# Study questions: edits to an antibody Fv against an ESAT-6-like protein

Target, ESAT-6-like protein from Bilifractor porci (possibly one domain of it): MDMAQIRVTPRKLENEAKQMEQTNKQISTLTQDMLNQVSNLTSSWAGDAATAYIGKFKKLQEDMQKMHNMINRYARNMRDMANEYAKTEEKNRQAAEALKNNLIQD

Starting binder, an antibody Fv with chains VH and VL: VH: EVQLVESGGGLVQPGGSLRLSCAASGFTIKNNNMHWVRQAPGKGLEWVSAIDKFIGITYYADSVKGRFTISRDNSKNTLYLQMNSLRAEDTAVYYCARVDEHALAVFSAFDVWGQGTLVTVSS VL: DIQMTQSPSSLSASVGDRVTITCQASQDIDFYLNWYQQKPGKAPKLLIYDADFLQTGVPSRFSGSGSGTDFTFTISSLQPEDIATYYCQQNYKGPLTFGQGTKVEIK

Folding the sequences together gives this model.
């Protein structure tokens, strides 16, 4: 059995979730800035190229939003795992203390 | 305080026109995808129209296409709905609604709503 | 268009009861479902977005769950101020569509 597979603590997992959420906010901000710059460029476009561009722009907005939402949900799932791991670890600690106290009193 | 305040509703005959306004305060309307949603008296909510914050792409429910026009004036921080060829079934309270500024997609949840303005289409 | 069907159309419950409302989509909408509260004579208010994320400032007794086609909204302990009509709304694709609403009353 490889004990290295159990090195993640609830605190570390929670911290990784927070960092992922912060990074996702930064990505969202940069993506909004990029889309704003692209929108400024398109003010001079016309004709069939502009129509094709509008369709691709809608798709890009949707796909980037889906990616952002998936990252947020992954981070929240990571937080949920950290919370469940912490509850299990606390129950195990309490059981160990109860056993220790019974042995000492005898 | 973030607010949306609709105005311009009233009584109008079938075939008539109205222009609704939605004045935004506490935020800059340019930064948000904006929508109109209506609610007929005693009925549920119906999405009407949207305008995209990036390039101003407009979207309409099939029931209002060709009759309604959504627009905005960023210098006045105001969203508009021009309603032409009004019908009895357009009778409703009209709400403007905001999508949060961090959302990229136009079709997202509405985090702020106005109080609504009543449009009555009757002979 | 994606049809959203809520159940029940109305319900009565006592203060402190757990209240459950369901919403079914006519196609797979992943988790792109939101819940709104509308008190009589007022505008709707967002409670839950993306199926199970709580909007800022909303009390923790409100929650959502589900994905795909079947979604659930729960009030863990009904309060007098929770008398309202609740709507689900999909934002998977346009046009945005709402459920018909569920009216919640106190016995």
């Amino acid at each position: 059995m490889d004990m290295a597979q159990i090195r993640v603590t609830p605190r570390k997992l929670e911290n990784e979730a927070k960092q992922m959420e912060q990074t996702n906010k930064q990505i969202s901000t940069l993506t909004q800035d990029m889309l704003n710059q692209v929108s400024n460029l398109t003010s001079s476009w016309a004709g069939d190229a502009a129509t094709a561009y509008i369709g691709k722009f809608k798709k890009l907005q949707e796909d980037m939003q889906k990616m952002h939402n998936m990252i947020n949900r992954y981070a929240r799932n990571m937080r949920d795992m950290a919370n469940e791991y912490a509850k299990t670890e606390e129950k195990n600690r309490q059981a160990a203390e109860a056993l220790k106290n019974n042995l000492i009193q005898d | 305080e973030v607010q949306l305040v609709e105005s311009g509703g009233g009584l109008v005959q079938p075939g008539g026109s109205l222009r609704l306004s939605c004045a935004a305060s506490g935020f800059t309307i340019k930064n948000n995808n904006m929508h109109w949603v209506r609610q007929a008296p005693g009925k549920g909510l119906e999405w009407v129209s949207a305008i995209d914050k990036f390039i101003g792409i407009t979207y309409y429910a099939d029931s209002v296409k060709g009759r309604f026009t959504i627009s905005r004036d960023n210098s006045k921080n105001t969203l508009y709905l021009q309603m032409n060829s009004l019908r009895a079934e357009d009778t409703a309270v009209y709400y403007c609604a905001r999508v949060d500024e961090h959302a990229l997609a136009v079709f997202s949840a509405f985090d702020v709503w106005g109080q609504g303005t009543l449009v009555t289409v009757s002979s | 268009d994606i049809q959203m069907t809520q159940s029940p159309s109305s319900l009565s419950a006592s203060v402190g009861d757990r209240v459950t409302i369901t919403c079914q989509a006519s196609q797979d909408i992943d988790f792109y479902l939101n819940w709104y509260q509308q008190k009589p004579g007022k505008a709707p208010k967002l409670l839950i977005y993306d199926a199970d994320f709580l909007q800022t400032g909303v009390p923790s007794r409100f929650s959502g769950s589900g994905s795909g086609t079947d979604f659930t909204f729960t009030i863990s302990s009904l309060q007098p101020e929770d008398i309202a009509t609740y709507y689900c709304q999909q934002n998977y694709k346009g046009p945005l569509t709402f459920g018909q609403g569920t009216k919640v009353e106190i016995k």

Residues are numbered sequentially along each chain, not by an antibody scheme. Every effect on binding described here comes from a structure prediction model, not from a laboratory test.

The modelled site lies on target helices. One stretch, K25 to S39, mixes polar residues such as S28 and Q32 with greasy ones such as L35 and V38. The other, K58 to R76, offers Q61, M64 and Q65, then turns basic with K66, R73 and R76. In the starting design, VH loops CDR-H2 and CDR-H3 cover the first stretch and the near part of the second, while VL sits over N69 to R76. Each mutant below is made from the best design so far, which at first is the starting design.

1. This mutant combines VH D52M and Y59E in CDR-H2 with VH E101D in CDR-H3. D52 hydrogen-bonds to target Q61, Y59 packs against K58, and the backbone of E101 hydrogen-bonds to Q32. Is this set of edits likely to be harmful to binding? Prediction: Yes, likely harmful. E59 gains a salt bridge with K58 and D101 keeps the backbone bond, but M52 only packs on Q61, and VH F54 loses its contacts with F57 and Q61. Methionine cannot replace aspartate's hydrogen bond, which may contribute to the loss.

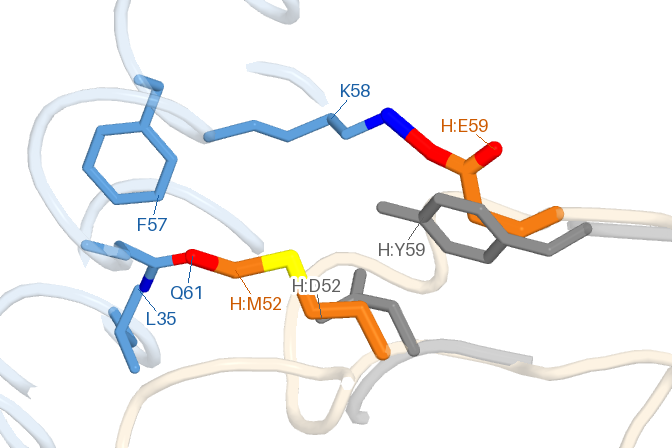
Close-up of VH D52M and Y59E near target L35, F57, K58 and Q61, with old side chains gray, new ones orange and target residues blue. Here and below, any dashes link polar atoms that lie close in one sampled model; the discussion ignores those that don't recur across predictions.

2. Here the edits are VH D52G, Y59F and L104G. D52 and Y59 have the contacts just described; L104, in CDR-H3, packs on T31, Q32, M64 and Q65, and its backbone bonds to Q61 and Q65. Does the trio help or hurt? Prediction: Hurts, by a large margin. The model finds no placement it trusts, so there are no new contacts to read. Glycine has no side chain to fill the space leucine occupied, a plausible part of the problem.

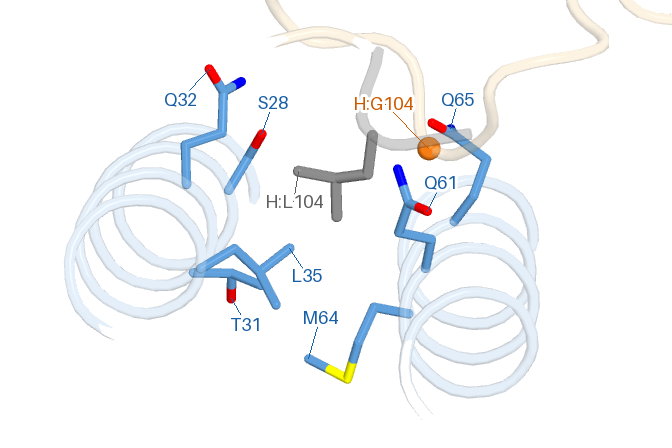
Close-up of VH L104G, laid onto the earlier design's pose, near target S28, T31, Q32, L35, Q61, M64 and Q65.

3. The next mutant has VH I57D in CDR-H2 and VH H102Y and L104F in CDR-H3. I57 packs on I54 and K58, the backbone of H102 bonds to S28 and Q32, and L104 fills the greasy patch around M64. Good or bad for binding: these three edits? Prediction: Neither good nor bad, so the starting design remains the reference. D57 forms a salt bridge with K58, Y102 packs on K25, and F104 stays in its patch. Against that, VH D52 loses its bond to Q61 and F54 leaves Q32 and N36; the gains and losses may offset each other.

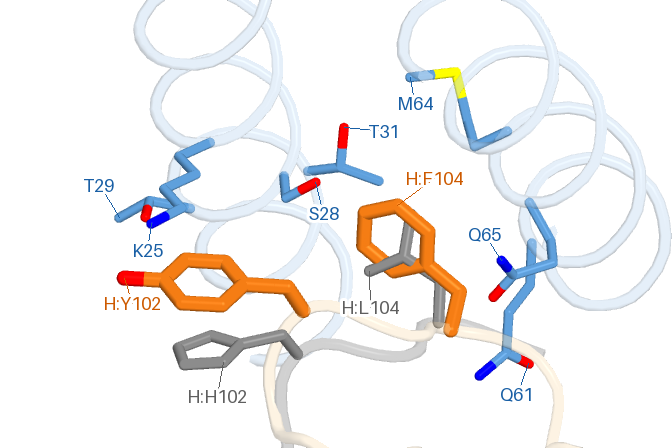
Close-up of VH L104F and H102Y near target K25, S28, T29, T31, Q61, M64 and Q65.

4. Now VH F54Q joins two CDR-L2 edits, VL D52W and F53Y. F54 packs on Q32, L35, N36, F57 and Q61; VL D52 forms salt bridges with R73 and R76; VL F53 packs on N72, R73 and R76. Do these edits make a weaker binder of the target? Prediction: Yes, much weaker. No reliable pose emerges. Tryptophan lacks the negative charge that pairs with the arginines, and glutamine is far less greasy than phenylalanine, but the three effects cannot be separated.

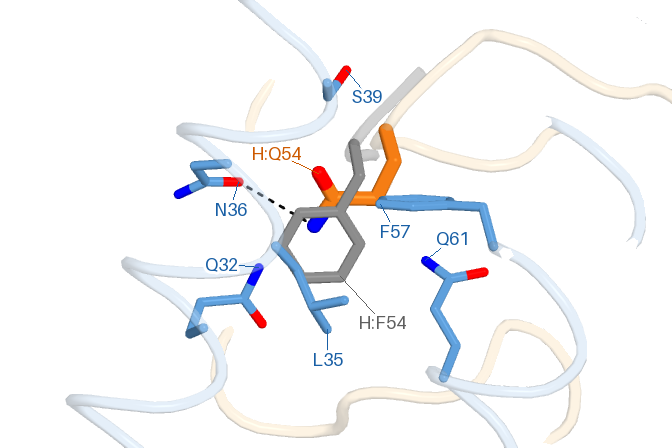
Close-up of VH F54Q near target Q32, L35, N36, S39, F57 and Q61.

5. This mutant lengthens two acids, VH D52E and VL D52E, and trims an aromatic in CDR-L1, VL F31V. VL F31 packs on N69 and R73; the two aspartates hold Q61 and the R73/R76 pair, respectively. Would these edits tighten or loosen the grip on the target? Prediction: Loosen it, strongly. The model again cannot settle the complex. Both acids keep their charge, so charge alone does not explain the result; their added length or the smaller valine may matter.

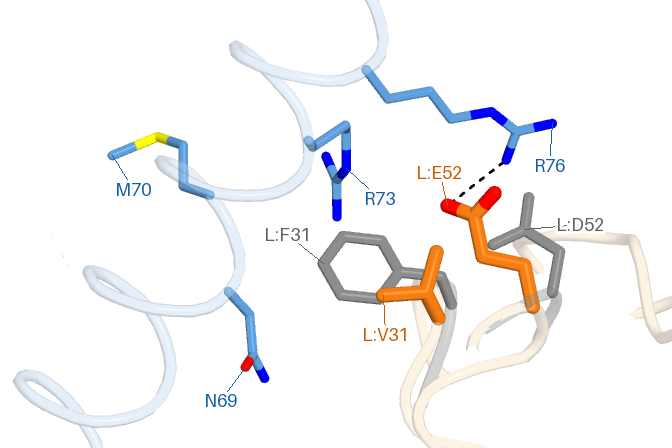
Close-up of VL D52E and F31V near target N69, M70, R73 and R76.

6. The edits are VH L104I and A105G in CDR-H3, with VL Y32E in CDR-L1. L104 has its contacts around M64, A105 packs on Q65 and bonds to it through the backbone, and Y32 packs on N69. Is this mutant a stronger or weaker binder than the best design so far? Prediction: Stronger, and all three edits are carried forward. I104 keeps its neighbors and adds Q61, G105 retains the backbone bond, and E32 forms a salt bridge with K66. Pairing an acid with that lysine is a likely contributor, though the edits are not tested singly.

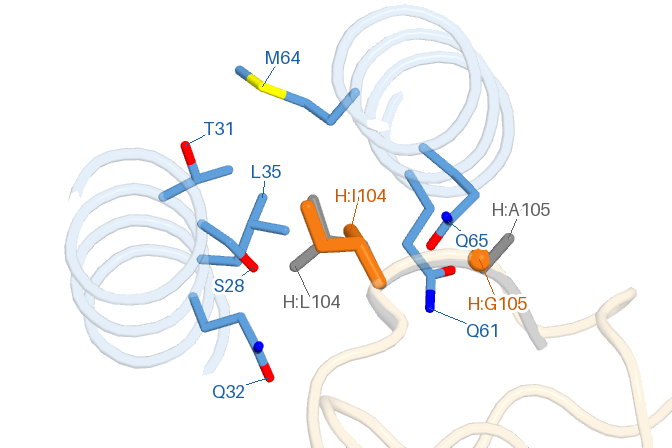
Close-up of VH L104I and A105G near target S28, T31, Q32, L35, Q61, M64 and Q65.

7. Three contact residues change: VH D52N, VH F54V and VL F53M. They supply, in turn, the bond to Q61, the broad packing around L35, and the packing on N72, R73 and R76. Is the set likely to be harmful to binding? Prediction: Yes, likely very harmful. The predicted complex loses its definition. Valine is much smaller than phenylalanine and may leave part of the L35 patch uncovered, but the blame cannot be assigned to one edit.

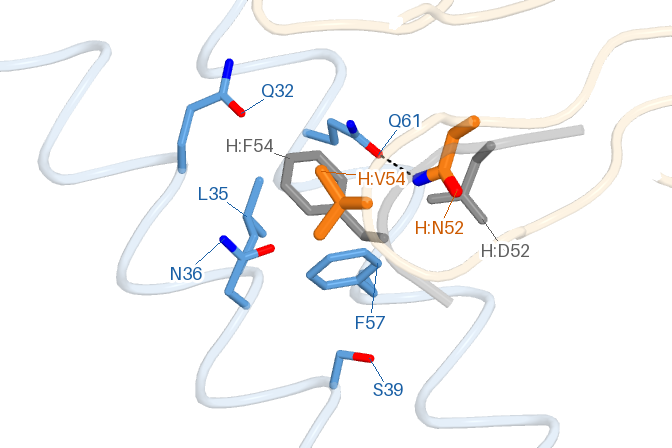
Close-up of VH F54V and D52N near target Q32, L35, N36, S39, F57 and Q61.

8. The edits are VH D52H, VH E101N and VL E32Q. D52 bonds to Q61, E101 has only slight contact with Q32, and E32 holds K66 by a salt bridge. Do they help or hurt? Prediction: Neither; the design from question 6 stands. H52 still bonds to Q61 and packs on F57, and N101 gains a backbone bond to Q32. Uncharged Q32 of VL gives up the salt bridge, which may cancel those gains.

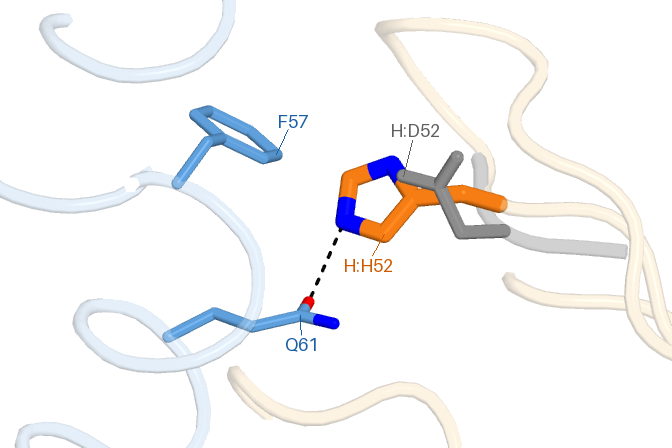
Close-up of VH D52H near target F57 and Q61.

9. This mutant has VH A103P in CDR-H3, VL D50F in CDR-L2 and VL Y92H in CDR-L3. A103 lightly touches Q32 and Q65, D50 forms a salt bridge and a backbone bond with R73, and Y92 grazes K66. Good or bad for binding: this combination? Prediction: Bad. F50 packs on N69 but gives up both links to R73, and the salt bridge from VL E32 to K66 disappears too. Losing negative charge opposite a basic patch is the likeliest cause.

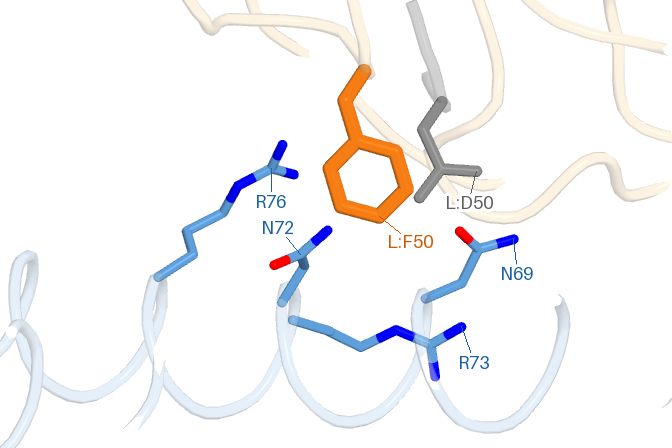
Close-up of VL D50F near target N69, N72, R73 and R76.

10. Four edits come together: VH I55L in CDR-H2, VH D100S and A103G in CDR-H3, and VL Y92N. I55 packs on S39 and F57, D100 touches nothing steadily, and A103 and Y92 make only slight contact. Do they make this binder a weaker binder of the target? Prediction: No, binding is about unchanged, and nothing is carried forward. L55 keeps the same two neighbors. Leucine and isoleucine are similar in size and greasiness, which fits the small effect.

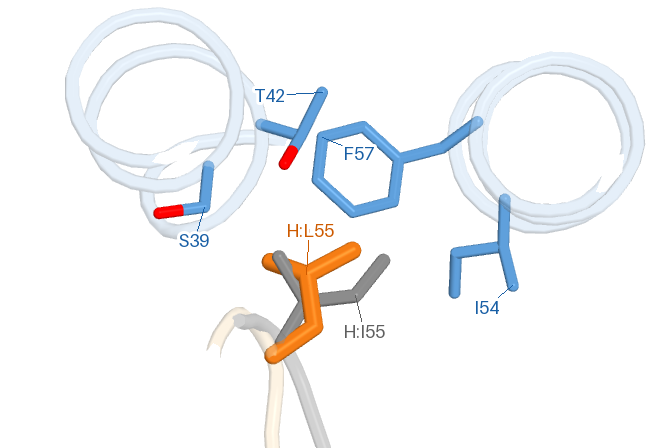
Close-up of VH I55L near target S39, T42, I54 and F57.

11. VH I55L returns, now with VH Y59F, VL F53I and VL Y92K. Y59 packs on K58, F53 on N72, R73 and R76, and Y92 lies near K66. Would this set tighten or loosen the grip on the target? Prediction: Loosen it, severely, with no dependable pose. Since I55L looked harmless in question 10's company, suspicion falls on the other edits; K92, for one, places positive charge near a lysine.

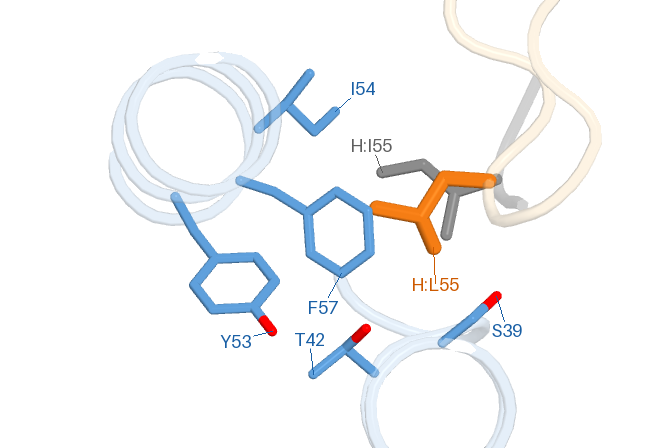
Close-up of VH I55L near target S39, T42, Y53, I54 and F57.

12. The edits are VH K53P in CDR-H2, VL A51D in CDR-L2 and VL Y92D in CDR-L3. K53 hydrogen-bonds to Q32, while A51 and Y92 lie at the edge of contact near R73 and K66. Is this mutant a stronger or weaker binder than the best design so far? Prediction: Neither, about on par with it. D92 forms a salt bridge with K66, as opposite charges should allow, but P53 loses the bond to Q32 and VH F54 loses F57 and Q61.

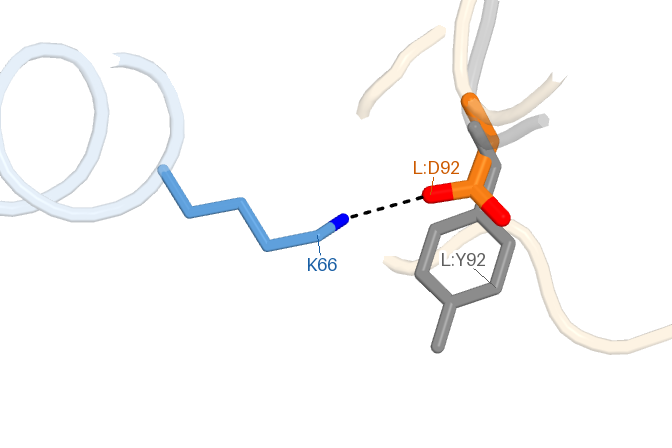
Close-up of VL Y92D near target K66.

13. This mutant has VH I57V, VH S108Y in CDR-H3 and VL D52E. I57 packs on I54 and K58, S108 brushes Q65, and D52 bridges R73 and R76. Are these edits likely to be harmful to binding? Prediction: Yes, likely harmful. V57 keeps its neighbors, but E52 holds only R76 and sits close to the target's own acidic D80, while VL D50 loses R73. The weakened hold on the arginines is the probable reason.

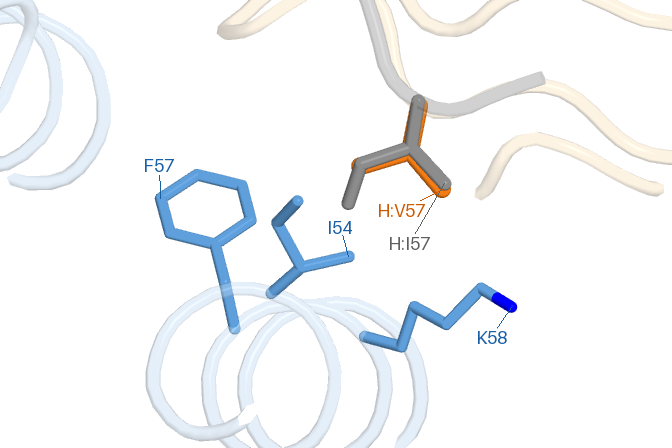
Close-up of VH I57V near target I54, F57 and K58.

14. Four edits: VH Y59L, VH E101Q, VL F31L and VL F53M. Y59 packs on K58, E101 barely meets Q32, F31 packs on R73, and F53 covers N72, R73 and R76. Do they help or hurt? Prediction: Hurts, badly; the model no longer places the binder with confidence. Three aromatic rings are lost at once, two of them beside arginines, where flat rings often pack well. Which loss matters most is unknown.

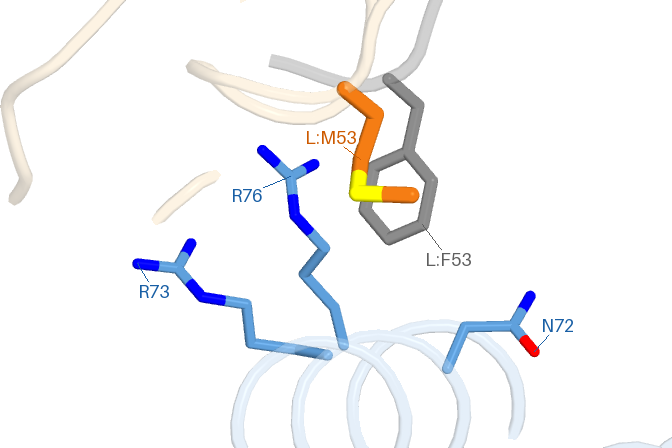
Close-up of VL F53M near target N72, R73 and R76.

15. VH I55L appears once more, with VH G56A beside it and VH S108T. I55 packs on S39 and F57, G56 has no steady contact, and S108 only grazes Q65. Good or bad for binding: this trio? Prediction: Good, and all three edits join the best design so far. L55 keeps its neighbors, A56 still touches nothing, and T108 now packs on Q65. Threonine's extra methyl group may help there, but the visible change is small for the gain.

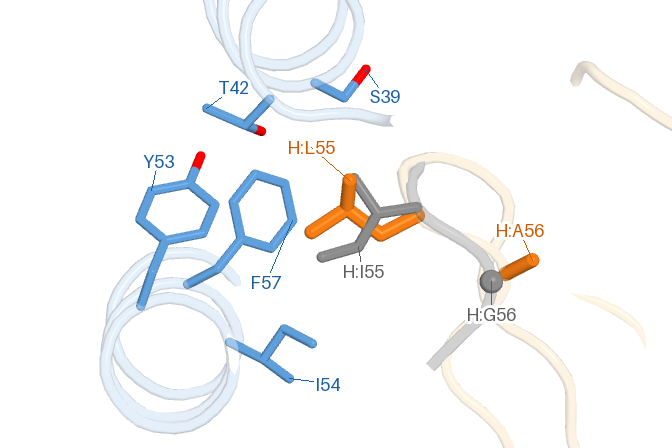
Close-up of VH I55L and G56A near target S39, T42, Y53, I54 and F57.

16. The edits are VH F54V, VH I104W and VL D50E. F54 covers Q32, L35, N36, F57 and Q61; I104 packs on T31, Q61 and M64; D50 pairs with R73. Do they make this binder a weaker binder of the target? Prediction: No, binding is about unchanged, so the edits are dropped. W104 reaches more residues, including S28 and H68, but V54 keeps only L35 and F57, and E50 loses the salt bridge to R73. The larger ring may compensate for the smaller valine.

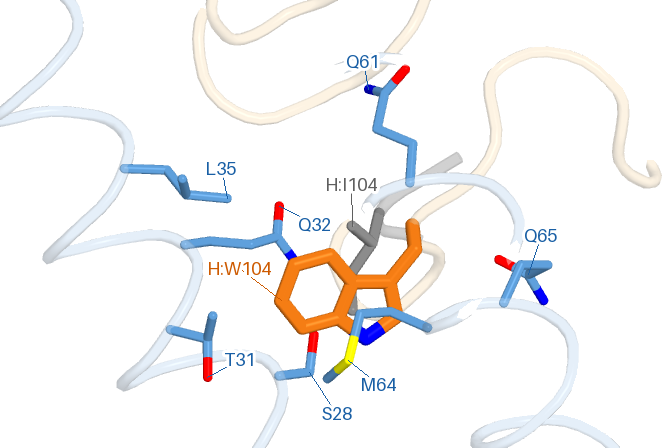
Close-up of VH I104W near target S28, T31, Q32, L35, Q61, M64 and Q65.

17. Four VH edits: K30R in CDR-H1, K53A and I57D in CDR-H2, and H102Y in CDR-H3. K30 has no steady contact, K53 bonds to Q32, I57 packs on I54 and K58, and the backbone of H102 bonds to S28 and Q32. Would they tighten or loosen the grip on the target? Prediction: Tighten it; all four are carried forward. R30 bonds to N36, D57 forms a salt bridge with K58, and Y102 packs on K25 and S28. L55 also gains L35 and V38. The new charge pair at K58 likely contributes, though no single edit can claim the gain.

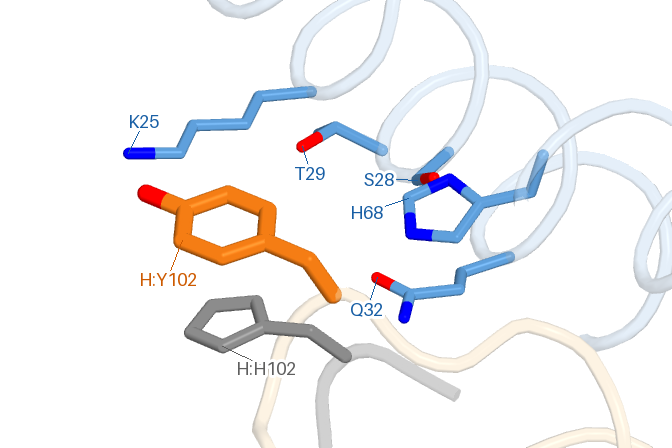
Close-up of VH H102Y near target K25, S28, T29, Q32 and H68.

18. The edits are VH L55F, Y59L and I104K. L55 packs on L35, V38 and K58, Y59 now barely meets K58, and I104 sits among S28, T31, Q61, M64 and Q65. Is this mutant a stronger or weaker binder than the best design so far? Prediction: Weaker, by a wide margin. The binder shifts on the target; F55 finds V38, S39, I54 and K58, but K104 has no steady contact. A charged lysine suits the greasy ground around M64 poorly, the likeliest source of trouble.

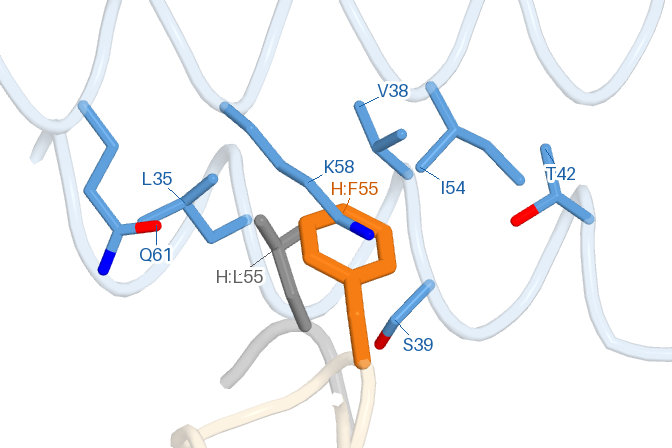
Close-up of VH L55F near target L35, V38, S39, T42, I54, K58 and Q61.

The best design overall is the mutant from question 17, predicted to bind far better than the starting design: VH: EVQLVESGGGLVQPGGSLRLSCAASGFTIRNNNMHWVRQAPGKGLEWVSAIDAFLADTYYADSVKGRFTISRDNSKNTLYLQMNSLRAEDTAVYYCARVDEYAIGVFTAFDVWGQGTLVTVSS VL: DIQMTQSPSSLSASVGDRVTITCQASQDIDFELNWYQQKPGKAPKLLIYDADFLQTGVPSRFSGSGSGTDFTFTISSLQPEDIATYYCQQNYKGPLTFGQGTKVEIK

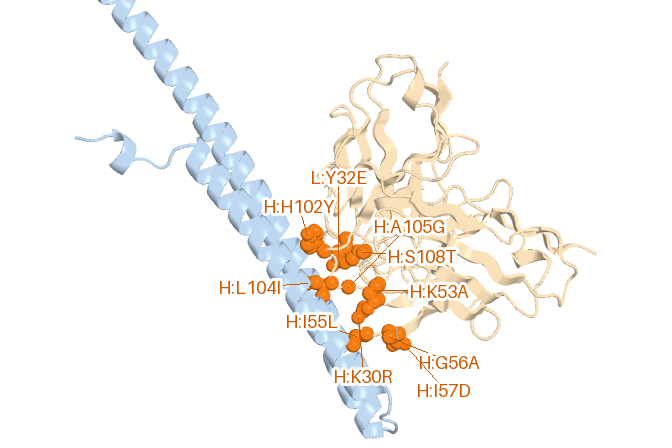
The whole final complex, with the target pale blue, the binder pale orange, and the side chains that differ from the start shown as orange spheres.

What does this target want from a binder? The predictions favor a greasy side chain at VH 104, set among T31, M64 and Q65: isoleucine appears in the improved designs, phenylalanine and tryptophan come out level in mixed sets, and the mutants with glycine or lysine fare far worse. At VH 55, leucine suits the patch of L35 and V38, though its results vary with its partners. Phenylalanine at VH 54 looks the safer choice, since valine holds level only alongside W104.

Charge should answer charge. Acids are favored opposite the basic residues: VH D57 for K58, and VL D50 and D52 for R73 and R76. At VL 52, even glutamate comes with losses. VL E32 arrives with an improvement, but its bridge to K66 is absent from the final contacts, so its value is less certain. At VH 52, aspartate or histidine can bond to Q61; the other replacements all appear in weaker mutants.

VL F31 and F53 are best kept aromatic beside the arginines, although even tyrosine at 53 appears in a failed set. The predictions advise against uncharged replacements for the acids of CDR-L2, lysine near K66, and changing several contact residues at once. Because the edits always came in groups, these are leanings to test one at a time, not settled rules.